The target is an SRPBCC domain-containing protein from Arthrobacter.

Target sequence: MGNISETLYRTLIACPSERVWAELTATGVPRPWMWDSTLSGPLSEGSTYTMAYDGEDLISGTVLAVEQPVRLALTFNPQWNGTVATESPGVLEYTLEHAGEGCELTVRITGLYGASAISVDHDTPGIYAGLKAMLESFPVA

Starting nanobody, numbered sequentially along the chain: QLQLVESGGGLVQAGGSMRLSCAASRNIARDVLGWHRQAPGKQRELVAKIVRDITEYADSVKGRFTISRDNTKNTVYLQMNSLKVEDTAVYYCAAVDASVGETYWGQGTQVTVSS

This is the structural model for those sequences.
């Protein structure tokens, strides 16, 4: 059914959008929900970024838009194996909307093809379910 | 596996201050960290948590308690100021390893606030 050049995932997180934003944009620390990767680089429009594990880039790109705490858009260049590294980059977009006491996160990944598109479409639900679980840990009564 | 060991508890007069420490057996930069307490006859309750640099506190301790961590020392702290008799409890350090969904607890340290 259809083209897998777009992956769309939406989830409600019982956490204010500012805290979701802070975790999505945390730099210099391993992120357990994102394969223990470390996000590096200034997150300003036009800057480069990497997501690396054990010193190896898994993903790299350029920051397209930063609208804290509602929207982050990045080019998305997979590099976790030789096949994906030869494929064209896509775009990763996070959109955060207030939803009651929490935040609705929309993850949209477009423009990928081949192995990259298949892997991202398969992995995205688990990645962001992990983010939700992390942010909802130790709930306040 | 993660082991947590609390220290710094003891007896303190009301209005006094005390700092609890929790030593972790590995780096904790990726963990959700918290302090909980259990007073006699009551259920264990969250006192403070820290996710990255974002902190949250129980209403009963806001403005008096501060959670912090030093990732280079694998240690999490609870600074308790303006202590009240009602703060008397066993205090537990806790960590969630979100990569595997496991929660780890220390053995607890007694804090007793005398009037």
């Amino acid at each position: 059914m259809g083209n897998i050049s777009e992956t769309l995932y939406r989830t409600l997180i019982a956490c204010p959008s500012e805290r979701v934003w802070a975790e999505l944009t945390a730099t210099g620390v391993p992120r357990p929900w994102m394969w223990d990767s470390t996000l590096s680089g200034p997150l300003s429009e036009g800057s480069t970024y990497t997501m690396a594990y054990d010193g190896e880039d898994l993903i790299s790109g350029t920051v397209l838009a930063v609208e804290q705490p509602v929207r982050l858009a990045l080019t998305f260049n997979p590099q976790w194996n030789g096949t994906v590294a030869t494929e064209s980059p896509g775009v990763l977009e996070y959109t955060l909307e207030h939803a009651g006491e929490g935040c609705e996160l929309t993850v949209r990944i477009t423009g990928l093809y081949g192995a990259s598109a298949i892997s991202v479409d398969h992995d995205t639900p688990g990645i962001y379910a992990g983010l939700k679980a992390m942010l909802e840990s130790f709930p306040v009564a | 596996q993660l082991q947590l060991v609390e220290s710094g508890g003891g007896l303190v007069q009301a209005g006094g201050s005390m700092r609890l420490s929790c030593a972790a057996s590995r780096n904790i930069a990726r963990d959700v960290l918290g302090w909980h307490r259990q007073a006699p006859g009551k259920q264990r309750e969250l006192v403070a948590k820290i996710v990255r640099d974002i902190t949250e506190y129980a209403d009963s301790v806001k403005g008096r308690f501060t959670i912090s961590r030093d990732n280079t020392k694998n240690t999490v702290y609870l600074q308790m100021n303006s202590l009240k008799v009602e703060d008397t409890a066993v205090y537990y350090c806790a960590a969630v390893d979100a990569s595997v969904g496991e929660t780890y607890w220390g053995q607890g340290t007694q804090v007793t606030v005398s009037s």

All structures and outcomes here come from prediction, and nothing said about binding has been measured.

## Leu33→Val

With Leu33→Val in CDR1, the variant ranks far higher than the starting design and is carried forward. Leucine and valine both only graze the target's Phe138, so the direct contacts do not explain the gain. Nearby, binder Arg30 now rests against target Asp36, with which it already forms a salt bridge. The smaller side chain may let CDR1 settle differently.

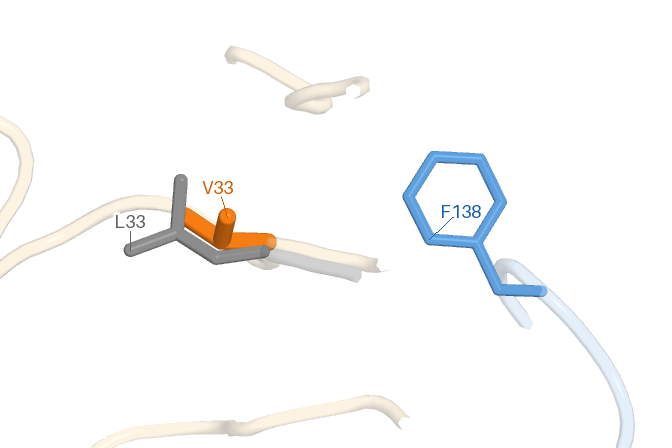
Leu33→Val beside target Phe138, with the old side chain in gray, the new one in orange and the target in blue. Only one of the repeated predictions is pictured each time, with dashes for its possible hydrogen bonds; the discussion ignores those that don't recur across predictions.

## Arg30→Thr + Gly101→Ile

The modelled interface improves with Arg30→Thr + Gly101→Ile, and both substitutions are kept. In CDR1, threonine stays against the target's Pro32 but gives up the arginine's contact with Pro30 and its salt bridge to Asp36. In CDR3, where glycine had no steady partner, isoleucine lies against Ala129, Gly130 and Ala133 of a target helix. Binder Val51 and Arg52 also pick up target Met134.

Such small helical residues leave a shallow surface that an aliphatic side chain can cover, which plausibly outweighs the lost charge pair. Since the substitutions come together, neither can take the credit alone.

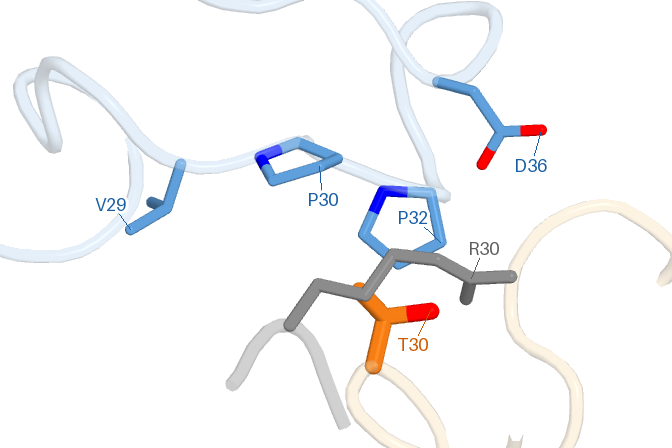
Arg30→Thr, with target Val29, Pro30, Pro32 and Asp36.

## Ser99→Ile

Ser99→Ile in CDR3 is computed to be strongly unfavorable, so serine stays. The serine sits against the target's Pro32, whereas the isoleucine variant cannot be placed reliably on the target. A hydrophobic group might seem a natural partner for a proline ring, but isoleucine branches right next to the backbone and may crowd the ring or strain the loop.

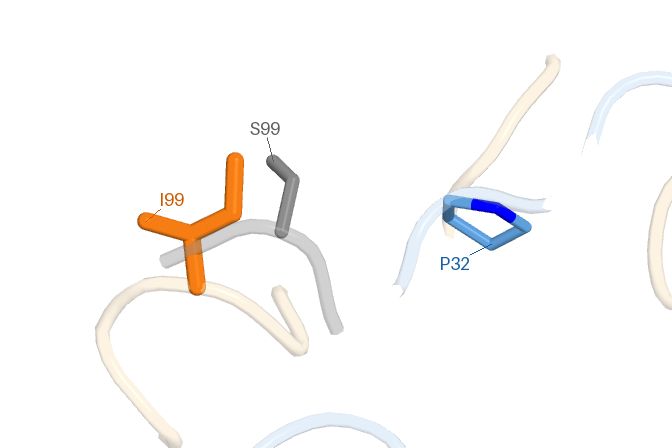
Ser99→Ile next to target Pro32.

## Ala95→Phe

Ala95→Phe, at the base of CDR3, ranks lower than the best design so far and is dropped. Alanine makes only glancing contact with the target's Phe138, and phenylalanine does no more, so no aromatic pairing develops. The contacts leave the loss unexplained, though the ring may be hard to accommodate within the nanobody itself.

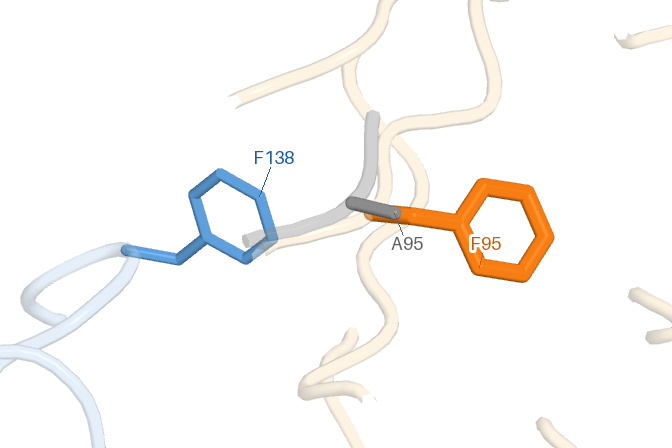
Ala95→Phe, shown with target Phe138.

## Arg52→Lys

The modelled interface deteriorates sharply with Arg52→Lys in CDR2, and arginine is retained. It forms a salt bridge with the target's Glu23, hydrogen-bonds to the backbone of Pro30, and lies against Val29 and Met134. With lysine, the prediction finds no dependable binding arrangement. The charge is unchanged, so the likely loss is the flat guanidinium group, which can donate hydrogen bonds in several directions while presenting a face to nonpolar neighbors.

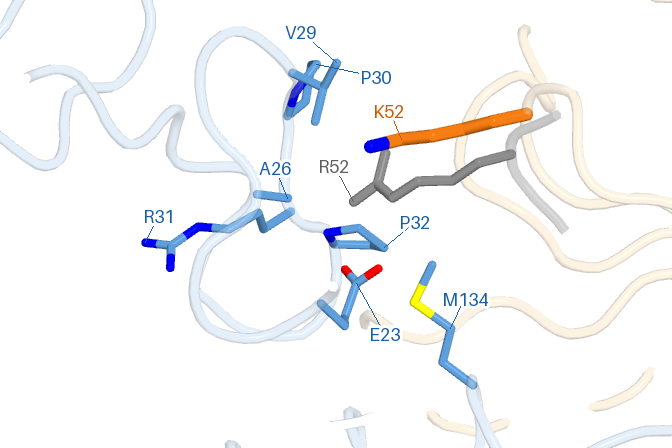
Arg52→Lys laid onto the earlier design's pose, among target residues including Glu23, Val29, Pro30 and Met134.

## Lys49→Ile + Thr103→Ile

The variant carrying Lys49→Ile + Thr103→Ile ranks far lower and is set aside. Lys49 in CDR2 hydrogen-bonds to the target backbone at Ser137 and Phe138, and both it and Thr103 in CDR3 lean on that phenylalanine. With the two isoleucines, the nanobody's position becomes uncertain. An isoleucine side chain cannot replace the lysine's hydrogen bonds, which is one plausible cause, but the change at 103 could matter as much.

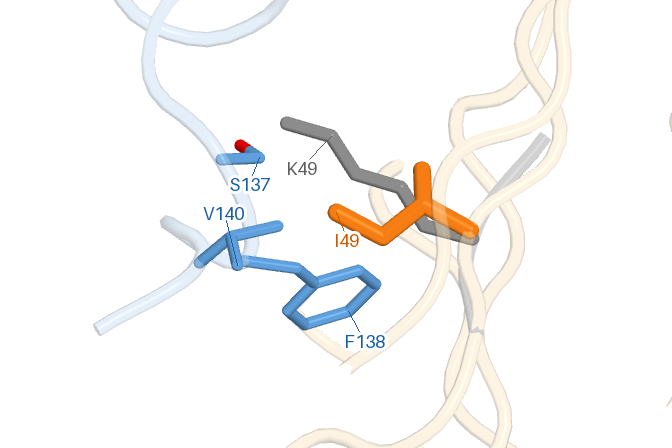
Lys49→Ile superimposed on the earlier design's pose, with target Ser137, Phe138 and Val140.

## Ala98→Gln

Ala98→Gln in CDR3 is computed to be highly unfavorable and is not kept. The alanine methyl group nestles against the target's Pro32 and Met134, while glutamine yields no trustworthy model of the complex. This looks like a snug, nonpolar site, where a longer side chain would lack room and an amide would struggle to find hydrogen-bond partners.

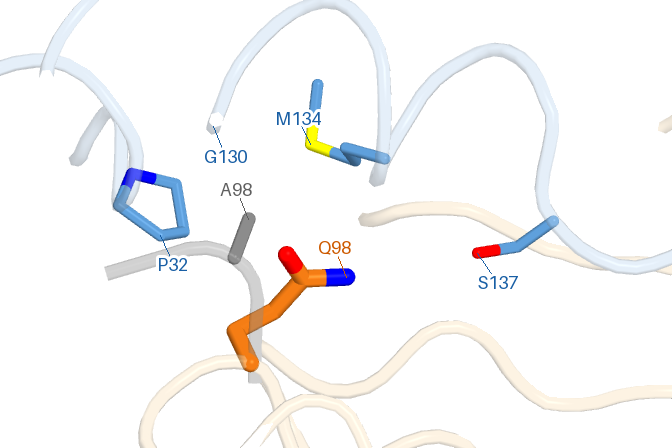
Ala98→Gln, with target Pro32, Gly130, Met134 and Ser137.

## Thr103→Asn

On its own, Thr103→Asn ranks far below the best design so far, which keeps its threonine. That CDR3 residue touches the target's Phe138, and with asparagine no convincing docking remains. Both side chains are small and polar, but threonine offers the ring a methyl group, and its branching favors an extended backbone. Either property may matter. The sensitivity of this position also cautions against blaming the earlier double substitution entirely on the loss of Lys49.

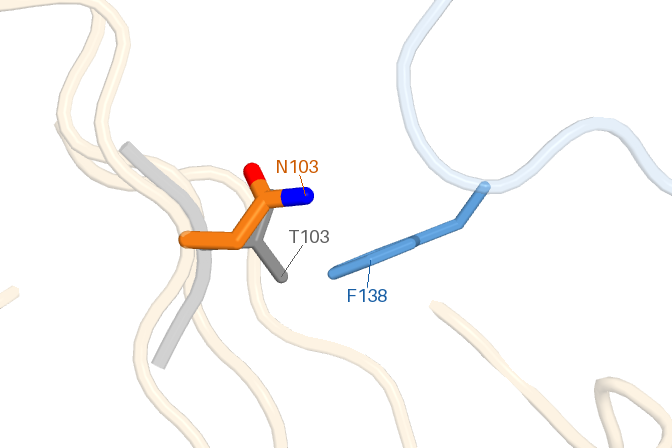
Thr103→Asn beside target Phe138.

## Val51→Phe

With Val51→Phe in CDR2, the modelled interface deteriorates badly, and valine remains. It contacts the target's Met134, whereas the phenylalanine variant has no well-defined placement. Methionine often pairs well with aromatic rings, so the difficulty is probably one of space. A ring here could also disturb the neighboring binder residue, Arg52.

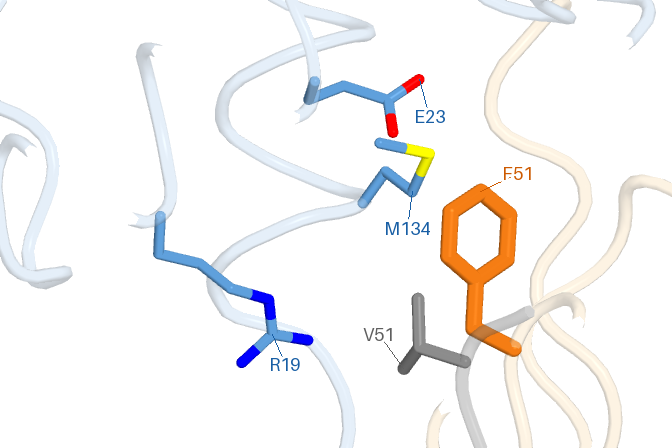
Val51→Phe, with target Arg19, Glu23 and Met134.

## Val100→Ile

Val100→Ile leaves the ranking essentially unchanged and is not adopted. Neither side chain makes a lasting contact with the target, although the CDR3 residues on either side do. The extra carbon presumably finds no target surface to cover.

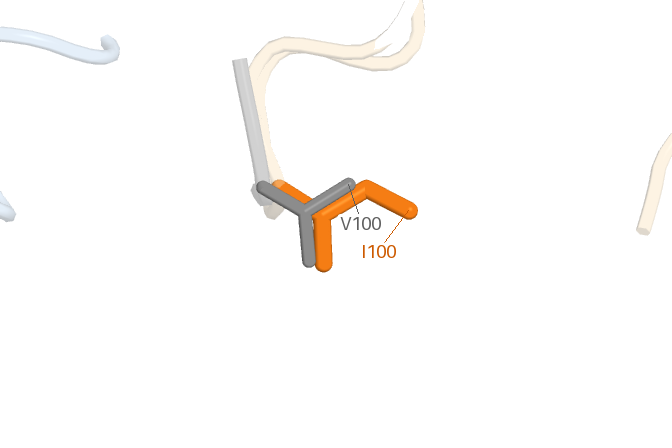
Val100→Ile, with no target residue close enough to be drawn.

## Thr30→Arg + Ile101→Ala

Together, Thr30→Arg + Ile101→Ala are computed to be strongly unfavorable, so Thr30 and Ile101 stay. Arginine restores the salt bridge from CDR1 to the target's Asp36 and keeps the contact with Pro32. In CDR3, however, alanine scarcely reaches target Ala129, Gly130 and Ala133. CDR2 loses contacts too: binder Val51 and Arg52 leave target Met134, and binder Ile54 leaves target Arg19.

This roughly mirrors the earlier change at the same positions. Both results suggest that covering the helix is worth more than a salt bridge from position 30, although neither variant separates the two effects.

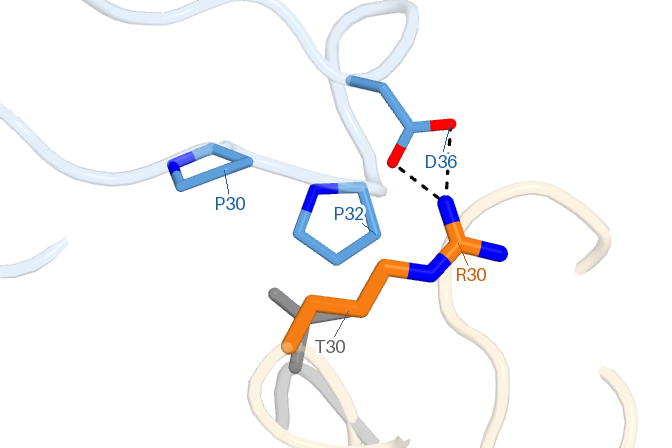
Thr30→Arg, with target Pro30, Pro32 and Asp36.

## Ala94→Gly

Ala94→Gly, at the start of CDR3, ranks about level with the best design so far, and alanine is retained. Removing the methyl group leaves only a marginal contact with the target's Phe138, but binder Trp105 now meets that residue. The new contact may compensate for the old one.

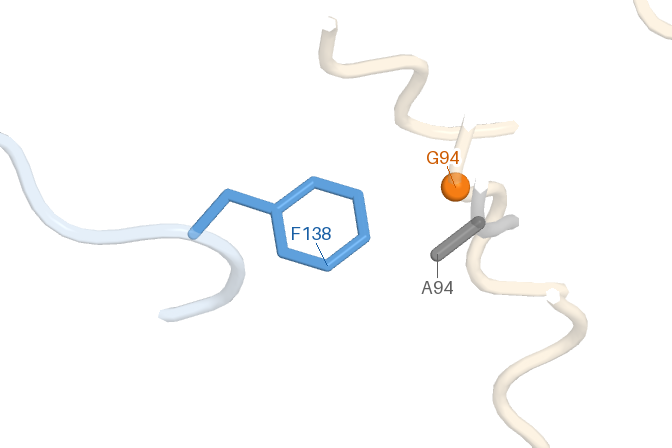
Ala94→Gly near target Phe138.

## Ile54→Val + Ala98→Leu

The modelled interface deteriorates greatly with Ile54→Val + Ala98→Leu, and neither is carried forward. In CDR2, the shorter valine loses the isoleucine's contact with the target's Arg19. In CDR3, leucine still meets target Pro32 and Met134 and also reaches Ala133. Other contacts disappear, however: binder Arg52, Val96 and Ser99 part from target Met134, Ser137 and Pro32, respectively.

Leucine may be wedging the surfaces apart, which would agree with the glutamine result at 98. The shortening at 54 may also contribute.

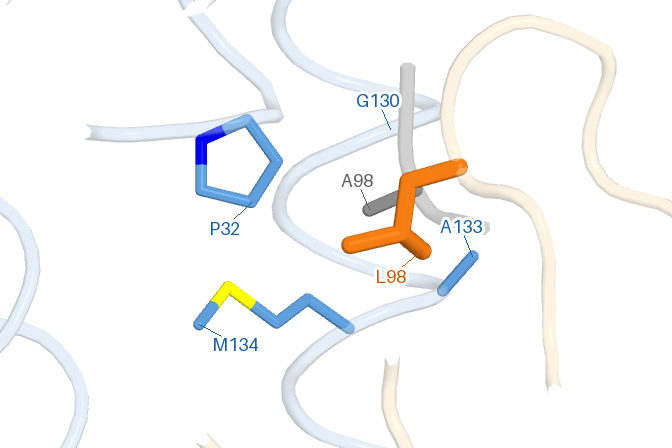
Ala98→Leu, with target Pro32, Gly130, Ala133 and Met134.

## Glu56→Ala + Tyr57→Leu

Glu56→Ala + Tyr57→Leu in CDR2 ranks far lower, and both original residues stay. Glu56 lies against the target's Val140, which Tyr57 only brushes. After the substitutions, the complex is no longer predicted with any certainty. These modest contacts hardly account for so large a loss. Either residue might help support the shape of CDR2, but their roles cannot be separated here.

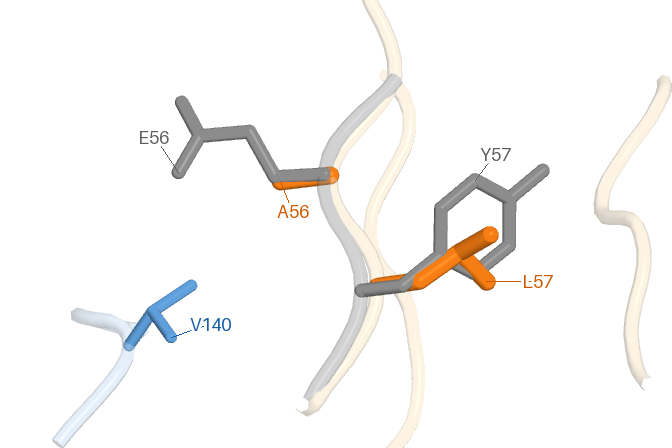
Glu56→Ala + Tyr57→Leu laid onto the earlier design's pose, beside target Val140.

## Ser99→Arg

Ser99→Arg in CDR3 is computed to be favorable, and this variant becomes the best design so far. Arginine preserves the serine's contact with the target's Pro32 and extends to Asp36, lying against it and forming a salt bridge. The charge pair once made from binder position 30 is thus recovered from another loop, while Ile101 still covers the target helix.

Size alone therefore seems not to explain the result with isoleucine at 99. Arginine is larger, but it is slender near the backbone and ends in a charge that has a partner here.

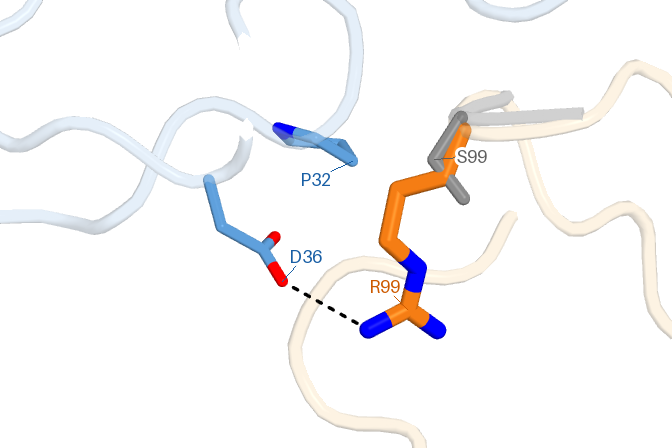
Ser99→Arg, with target Pro32 and Asp36.

## Val96→Phe

With Val96→Phe in CDR3, the design ranks lower, so valine is kept. Valine contacts the target's Ser137 and Phe138, and phenylalanine adds Ala133 and Met134 to these. At the same time, binder Val32 loses target Ser137, and binder Val51 and Arg52 lose Met134. The ring appears to gain its contacts at the expense of CDR1 and CDR2.

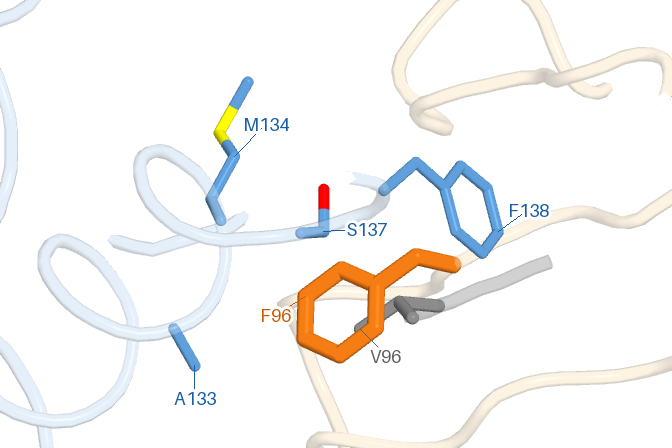
Val96→Phe, with target Ala133, Met134, Ser137 and Phe138.

## What the predictions favor

The best design overall carries Arg30→Thr + Leu33→Val + Ser99→Arg + Gly101→Ile. It ranks far higher than the start, and its interface is predicted with confidence.

Final sequence: QLQLVESGGGLVQAGGSMRLSCAASRNIATDVVGWHRQAPGKQRELVAKIVRDITEYADSVKGRFTISRDNTKNTVYLQMNSLKVEDTAVYYCAAVDARVIETYWGQGTQVTVSS

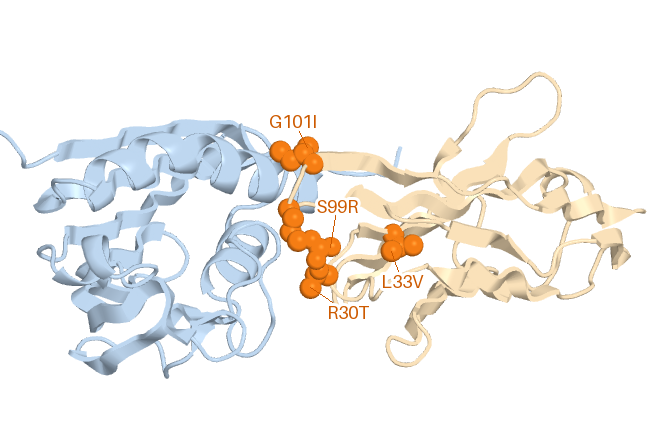
The whole final complex, with the target in pale blue, the binder in pale orange and the side chains that differ from the start as orange spheres.

The predictions favor a binder that closely surrounds the target's Phe138. Here that falls to Val32, framework residues His36 and Leu46, Lys49, and Ala94, Val96 and Thr103 of CDR3, with Lys49 also hydrogen-bonding to the target backbone. Along the adjoining target helix, the preferred side chains are aliphatic and matched to the available room: isoleucine at 101 over Ala129, Gly130 and Ala133, and valine at 51 and alanine at 98 against Met134. Valine is also favored over leucine at binder position 33, for reasons the contacts do not settle.

For the target's acidic residues, the models favor arginine at 52 for Glu23, where lysine is no substitute, and at 99 for Asp36. Binder Ile54, Glu56 and Tyr57 are best retained, though they were changed only in paired substitutions, while positions 94 and 100 each tolerate the small change tried.

The predictions argue against phenylalanine at binder positions 51, 95 and 96, longer side chains at 98, isoleucine at 99 and asparagine at 103. Added bulk tends to be favored where it reaches uncovered target surface, and disfavored where it costs neighboring residues their contacts.